Researcher: The binder covers a patch where a strand near the target's N-terminus lies beside a helix and the loop that follows it. The target is an anti-sigma factor antagonist from Acidobacteriota, and the binder is a nanobody.

Target sequence: MLNIQTRQEGNASVVTIQGKVNFEVTAQLRDVIRDTVTSLQPKLLVINLESVSFIDSSGLGLLVAARNSVDKNNGKLHLCALPPQVKKTFDQTNLTNYFSIFATEQDALRGA

Starting nanobody: QVQLQESGGGLVQPGGSLRLSCAASGFTSSNSVSSWVRQAPGEGREWVSSIRYDTGQKYYADSVKGRFTIARDNVKNTLYLLMDSLKSDDTAVYYCARFEIGLRYRRSWGQGTQVTVSS

Predicted starting complex, target first:
């Protein structure tokens, strides 16, 4: 089961994801990200992965698409708080250097 | 659950004006965003404008800046889109949408209202 929360911090949008990110829920997450990016035009989108228990290739593809969407709107995507199992997946797929990854949400909001 | 109903569409000549309305009923909160989105025949949906209820911040697509104005009436619980200097490119079904910022993502759409700009 996937739970998705959104929050605004100044000109930044924060999306917090809880649960497994797999093919079955990718459409829901994509809709949330698309709505946030298009309707709020954030200069910074932060995706907080602290409570993500699992992510597969469809979830990783979604994060790549999310970066492209934010970039198209002249914003930046920051990821934060990757749990160890998620970080391992990023390393194994060579995506770690593709994203701006921060240890905490506070760092992601500040460290642009 | 918020229910949304658009009205105010119609046929208008280029250069003309229309005001679209979106009446909201049911639960609403100040921690939400309302949007206008349009869809021309055979096209995907195109975001037009948004307003944040907590701050009042307004956003516009480049294609409508300076011509369209988003507004709200909190007493009537109604969202408006004031469209001036209409062009044939503005012909579309216009939808209003509302989504909640916070603990749970929730989105509602209206059924749409047709705007046709033609001489």
């Amino acid at each position: 089961m996937l739970n998705i929360q959104t929050r605004q911090e100044g000109n930044a949008s924060v999306v917090t994801i809880q649960g497994k990110v797999n093919f079955e829920v990718t459409a829901q997450l994509r809709d949330v990200i698309r709505d946030t990016v298009t309707s709020l035009q954030p200069k910074l989108l932060v995706i907080n992965l602290e409570s993500v228990s699992f992510i597969d290739s469809s979830g990783l593809g979604l994060l790549v698409a999310a970066r492209n969407s934010v970039d198209k709107n002249n914003g930046k995507l920051h990821l934060c708080a990757l749990p160890p199992q998620v970080k391992k997946t990023f390393d194994q797929t060579n995506l770690t250097n593709y994203f701006s990854i921060f240890a905490t949400e506070q760092d992601a909001l500040r460290g642009a | 659950q918020v229910q949304l109903q658009e009205s105010g569409g119609g046929l208008v000549q280029p250069g003309g004006s229309l005001r679209l309305s979106c009446a909201a009923s049911g639960f609403t909160s100040s921690n939400s965003v309302s949007s206008w989105v349009r869809q021309a025949p055979g096209e995907g949906r195109e975001w037009v404008s948004s307003i944040r209820y907590d701050t009042g911040q307004k956003y516009y697509a480049d294609s409508v800046k300076g011509r369209f104005t988003i507004a709200r009436d909190n007493v009537k619980n109604t969202l408006y889109l004031l469209m001036d200097s209409l062009k044939s490119d503005d012909t579309a079904v216009y939808y209003c949408a509302r989504f909640e910022i916070g603990l749970r993502y929730r989105r509602s759409w209206g059924q749409g209202t047709q705007v046709t700009v033609s001489s």

How do the two meet?

Modeller: All the structures and binding effects here are computed by a prediction model, with none measured in a laboratory. Numbering runs sequentially along each chain rather than by an antibody scheme.

The binder's CDR3 pairs with the strand through backbone hydrogen bonds from G102 to target T6 and from Y105 to target I4. Its F99, Y105 and R107 meet the helix around target D35. Binder V33, S35, W47, S50, R52 and Y59 gather around the end of the helix, from target T38 to Q41.

Researcher: The starting design is our baseline until a variant scores above it. What comes of changing the binder's CDR3 with I101L and G102H?

Modeller: Predicted binding is greatly improved, and this becomes the baseline. I101 only grazes the strand, whereas L101 rests against target T6 and Q8. H102 keeps glycine's backbone bond to T6, adds one to Q5 and lies against R7. Elsewhere, binder R104 gains contact with target N3, and binder S35 loses its hydrogen bond to target S39. A closer fit along the strand probably helps, though neither change can take the credit alone.

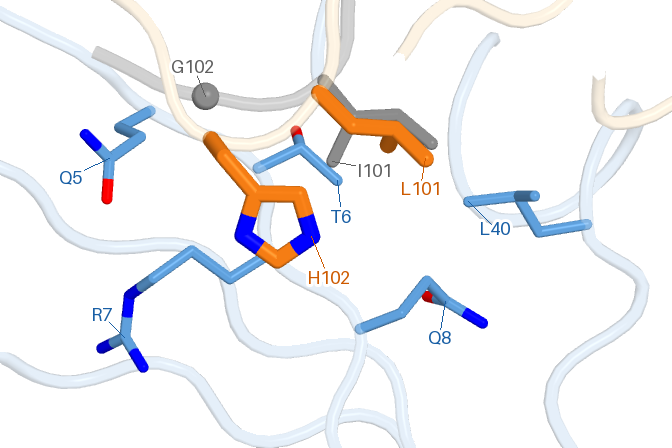
I101L and G102H beside target Q5, T6, R7 and Q8, with old side chains gray, new ones orange and target residues blue. Only one of the repeated predictions is pictured each time, with dashes for its possible hydrogen bonds; a bond that most other predictions lack is treated as absent in the text.

Researcher: What about Y59W in CDR2 with E100N in CDR3?

Modeller: The pair scores far below the baseline. Y59 lies against target L40 and Q41, while E100 has no steady partner. The variant cannot be placed on the target with confidence, so its contacts are unknown. Tryptophan may be too bulky here, but the lost charge could also matter.

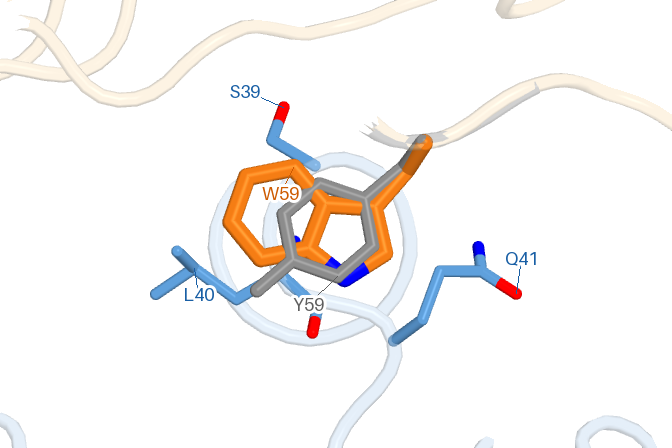
Y59W overlaid on the earlier pose, near target S39, L40 and Q41.

Researcher: How does Y105D in CDR3 fare?

Modeller: Predicted binding is sharply reduced. Besides its backbone bond to target I4, tyrosine covers V32 and D35 and hydrogen-bonds to D35. No reliable pose emerges with aspartate, which plausibly removes that cover and brings a negative charge toward an acidic patch.

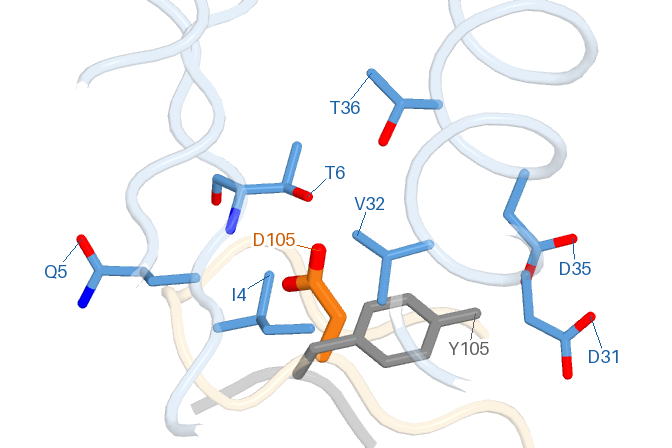
Y105D overlaid on the earlier pose, near target I4, V32 and D35.

Researcher: And its neighbour, with R104P?

Modeller: This step scores far below the baseline. Arginine leans on target N3, and the proline variant has no dependable placement. Proline lacks an amide hydrogen and restricts the backbone, which might disturb the strand pairing next door.

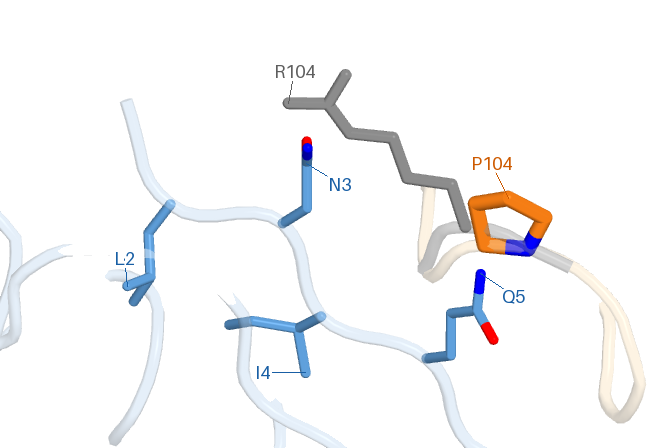
R104P beside target L2, N3, I4 and Q5.

Researcher: What does R104N do?

Modeller: It greatly reduces predicted binding, leaving no trustworthy pose. Asparagine may be too short to reproduce arginine's contact with target N3. Since it has an ordinary backbone, proline's rigidity cannot be the whole explanation for this position's sensitivity.

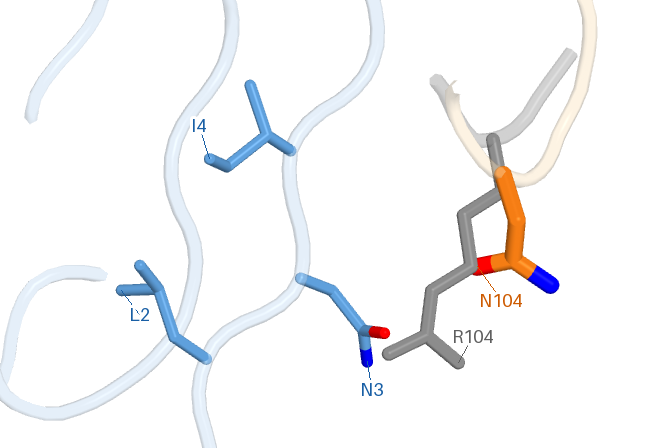
R104N beside target L2, N3 and I4.

Researcher: Suppose CDR2 takes both R52Y and Y59M.

Modeller: The result falls far below the baseline. R52 sits against target Q8 and L40, and Y59 against L40 and Q41. Where their replacements sit is uncertain. Altering both may disrupt the enclosure around L40, but their effects cannot be separated here.

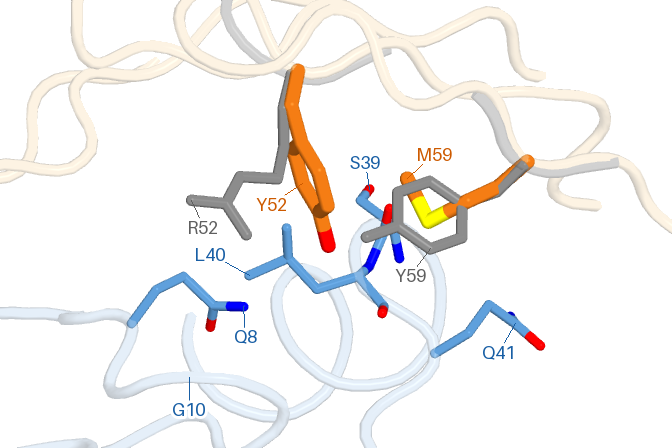
R52Y and Y59M overlaid on the earlier pose, near target Q8, L40 and Q41.

Researcher: Back in CDR3, what follows from F99L with R104S?

Modeller: A large reduction in predicted binding. F99 lies over target D35 and S39, and R104 meets N3. Both replacements are smaller and might leave those surfaces uncovered, although there is no credible pose to confirm it.

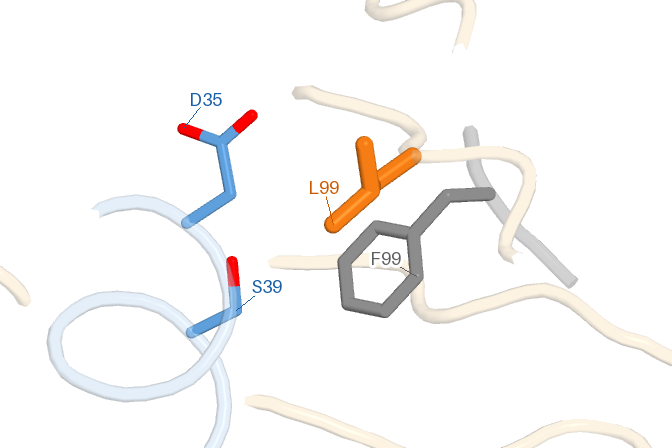
F99L beside target D35 and S39.

Researcher: How about L103N and R107E in the same loop?

Modeller: Together they score far below the baseline. L103 merely brushes the strand, but R107 forms salt bridges with target D31 and D35, despite the nearby positive charge of target R34. The variant's placement is unresolved. Repulsion between glutamate and those aspartates is a reasonable suspect, with L103N possibly contributing.

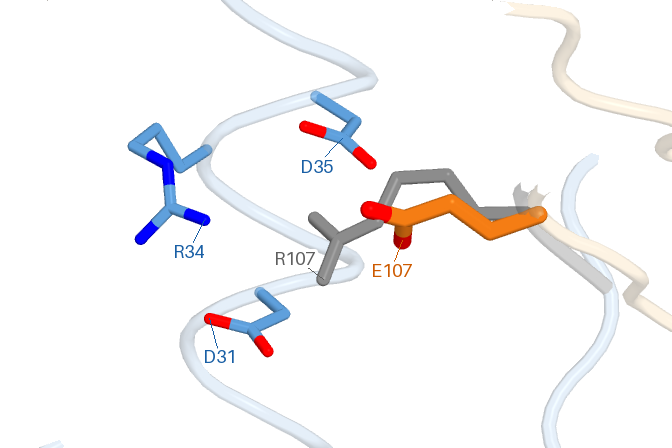
R107E overlaid on the earlier pose, near target D31, R34 and D35.

Researcher: What happens with R104F and Y105A?

Modeller: Predicted binding is heavily reduced, and no clear pose remains. R104 touches target N3, while Y105 covers V32 and D35. Alanine has neither tyrosine's ring nor its hydroxyl, and a ring one position earlier apparently offers no substitute. Either change could be responsible.

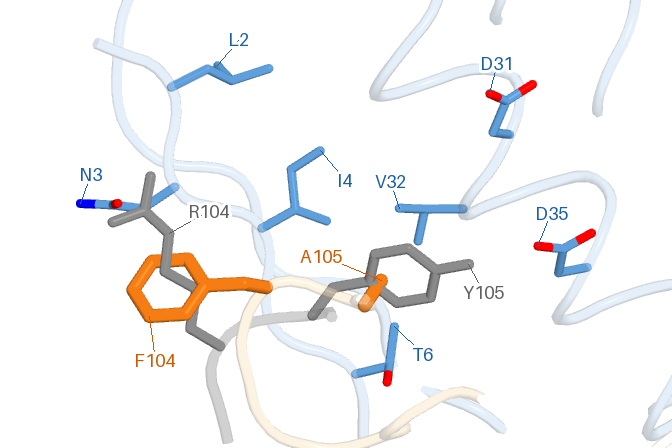
R104F and Y105A beside target N3, I4, V32 and D35.

Researcher: And S34M in CDR1, combined with H102G in CDR3?

Modeller: That scores below the baseline. Neither residue at binder position 34 has a steady target contact. Glycine retains the backbone bond to target T6 but gives up the contacts with Q5 and R7. Binder R104 also leaves target N3, while binder S35 regains its bond to target S39. This suggests histidine contributes, though methionine could have an indirect cost.

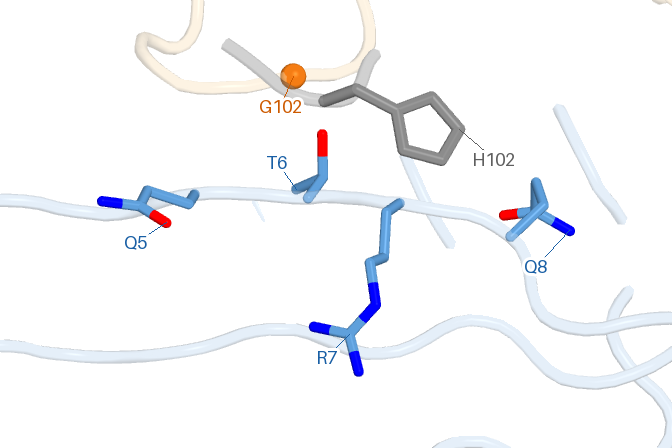
H102G beside target Q5, T6, R7 and Q8.

Researcher: What is the effect of F99R in CDR3?

Modeller: Predicted binding is improved, so R99 joins L101 and H102 in the baseline. Where phenylalanine simply rests on target D35 and S39, arginine forms a salt bridge with D35 and hydrogen bonds to T6 and T36. Its long, charged side chain seems suited to linking the strand and helix.

Nearby contacts shift as well. Binder L101 trades target T6 for L40, Y105 picks up T6, R52 loses Q8, and H102 loses its bond to Q5.

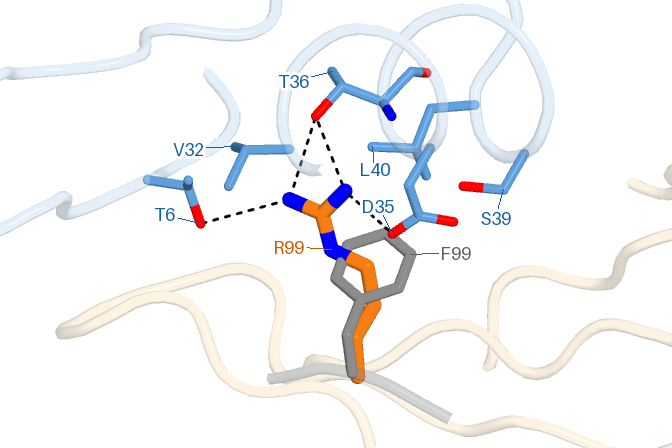
F99R beside target T6, D35, T36 and S39.

Researcher: From that baseline, how does R99S compare?

Modeller: It scores far below, with no settled pose. Serine is uncharged and probably too short to reach target T6, T36 and D35 as arginine does. It also lacks the broad surface that phenylalanine offers.

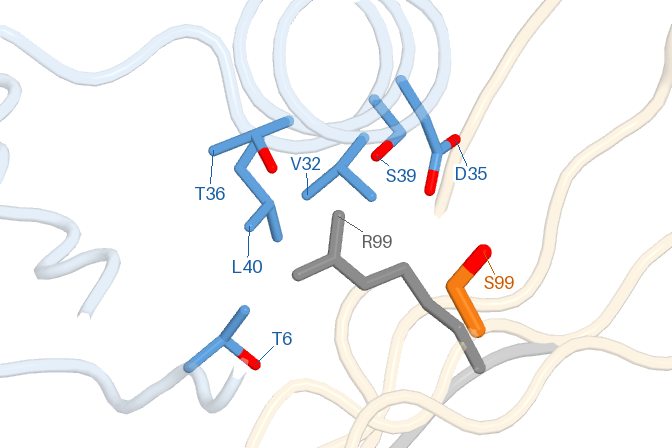
R99S overlaid on the earlier pose, near target T6, D35 and T36.

Researcher: Consider Y59V in CDR2 together with R107Y in CDR3.

Modeller: Predicted binding is much reduced. In this baseline, Y59 lies against target L40 and Q41 and hydrogen-bonds to the L40 backbone, while R107 pairs with D35. The new contacts cannot be assigned, but valine has no hydroxyl and tyrosine no positive charge, so both changes may cost something.

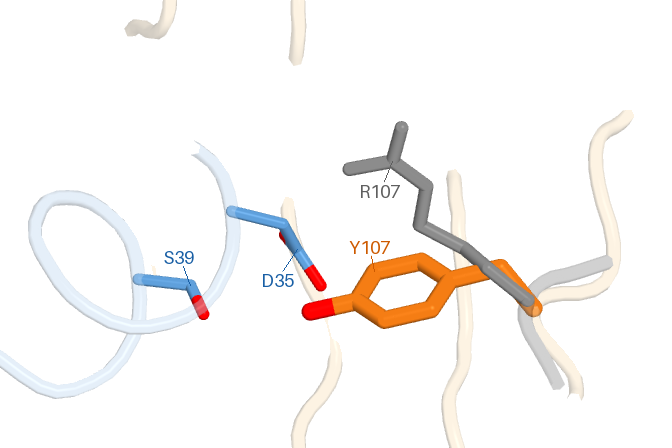
R107Y overlaid on the earlier pose, near target D35 and S39.

Researcher: What about S35R in the binder's CDR1?

Modeller: This change lands far below the baseline. Serine makes only glancing contact with target S39, and the arginine variant finds no convincing pose. There may be too little room for a large, charged side chain.

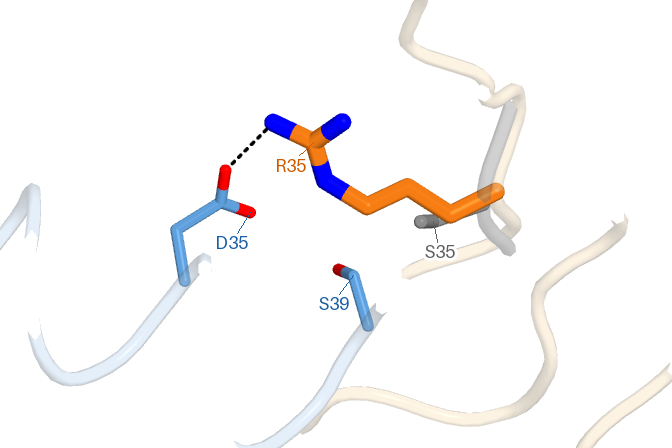
Binder S35R beside target D35 and S39.

Researcher: How does Y59M behave on its own?

Modeller: Predicted binding is strongly reduced, even with R52 intact. Methionine can supply neither the hydroxyl that bonds to the target's L40 backbone nor a flat ring against L40 and Q41. Without a reliable pose, it is unclear which loss matters more.

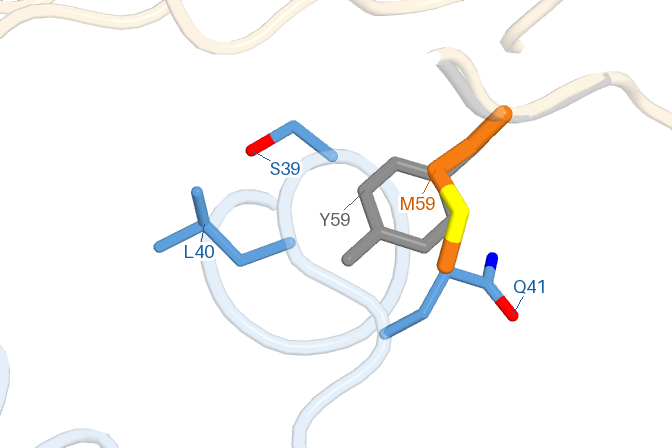
Y59M overlaid on the earlier pose, near target S39, L40 and Q41.

Researcher: And R99K?

Modeller: Lysine scores far below the baseline and leaves the placement uncertain. It keeps the positive charge, but its single amino group probably cannot engage target T6, T36 and D35 together as arginine's branched tip does. Charge alone appears insufficient.

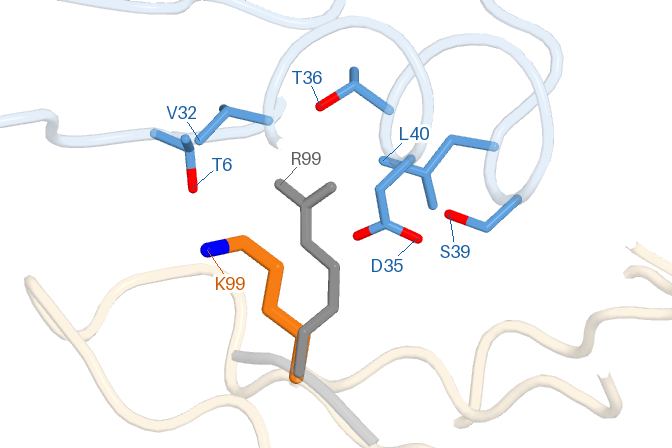
R99K overlaid on the earlier pose, near target T6, D35 and T36.

Researcher: What does R104E give?

Modeller: Improved predicted binding, and E104 is carried into the baseline. By this stage R104 only skims target N3, I4 and Q5, whereas E104 has a backbone hydrogen bond with Q5. Glutamate may help this arginine-rich loop settle along the strand. The contacts do not really explain why it helps when asparagine hurts, and those changes are made on different baselines.

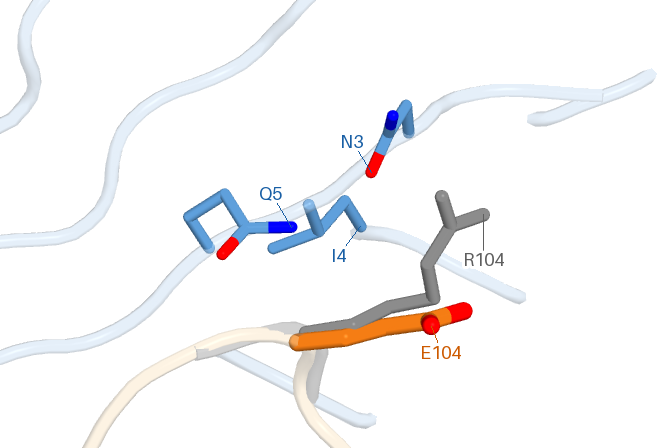
R104E beside target N3, I4 and Q5.

Researcher: How does R52G in CDR2 turn out?

Modeller: It scores far below the baseline. R52 lies against target L40, and the glycine variant has no secure pose. Removing the side chain probably uncovers that leucine and may also loosen CDR2.

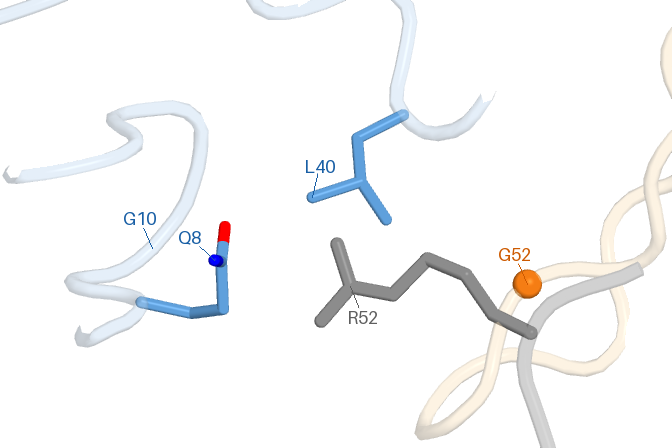
R52G overlaid on the earlier pose, near target Q8, G10 and L40.

Researcher: And R99I with E104K in CDR3?

Modeller: Predicted binding is greatly reduced. Isoleucine cannot form arginine's polar bonds to target T6, T36 and D35, and lysine reverses the charge of the residue bonded to Q5. The variant cannot be positioned reliably, and the loss cannot be pinned on either change.

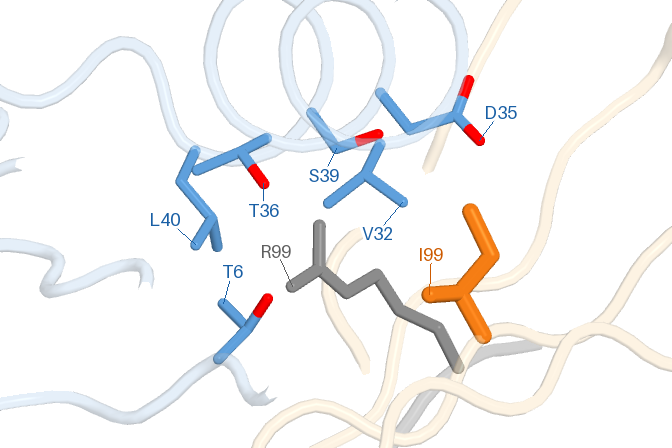
R99I beside target T6, D35 and T36.

Researcher: Which design ranks highest overall?

Modeller: The one carrying F99R, I101L, G102H and R104E. It scores far above the start, and its interface is predicted with moderate confidence.

Final nanobody: QVQLQESGGGLVQPGGSLRLSCAASGFTSSNSVSSWVRQAPGEGREWVSSIRYDTGQKYYADSVKGRFTIARDNVKNTLYLLMDSLKSDDTAVYYCARRELHLEYRRSWGQGTQVTVSS

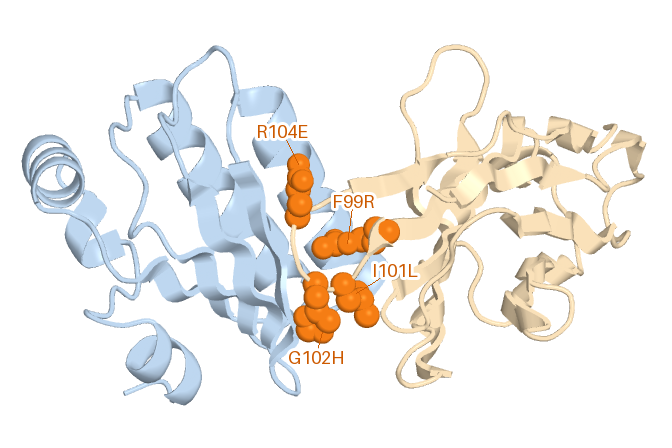
The whole final complex, with the target pale blue, the binder pale orange and side chains that differ from the start as orange spheres.

Researcher: So what does this target want from a binder?

Modeller: Along the strand, the predictions favor a CDR3 that pairs through its backbone, with binder L103 bonded to target T6, E104 to Q5 and Y105 to I4. Leucine at 101 and histidine at 102, favored as a pair, add side-chain contact with target Q8, L40 and R7. Glutamate is preferred at 104, while proline and asparagine are disfavored there.

At the helix, they favor arginine at 99 to link target T6, T36 and D35, tyrosine at 105 to cover V32 and bond to D35, and arginine at 107 opposite D31 and D35, although the evidence for 107 comes from paired changes. Around target L40, they favor keeping the long side chain of binder R52 and the ring and hydroxyl of Y59. Binder V33, W47 and S50 also touch this end of the helix, but no step varies them.

The predictions argue against serine or lysine at binder position 99, aspartate at 105, glycine at 52, methionine at 59 and a bulky arginine at 35. Keeping a residue's charge or hydrophobic character is not enough in these models, which appear to favor side chains with the reach and shape to meet their particular partners.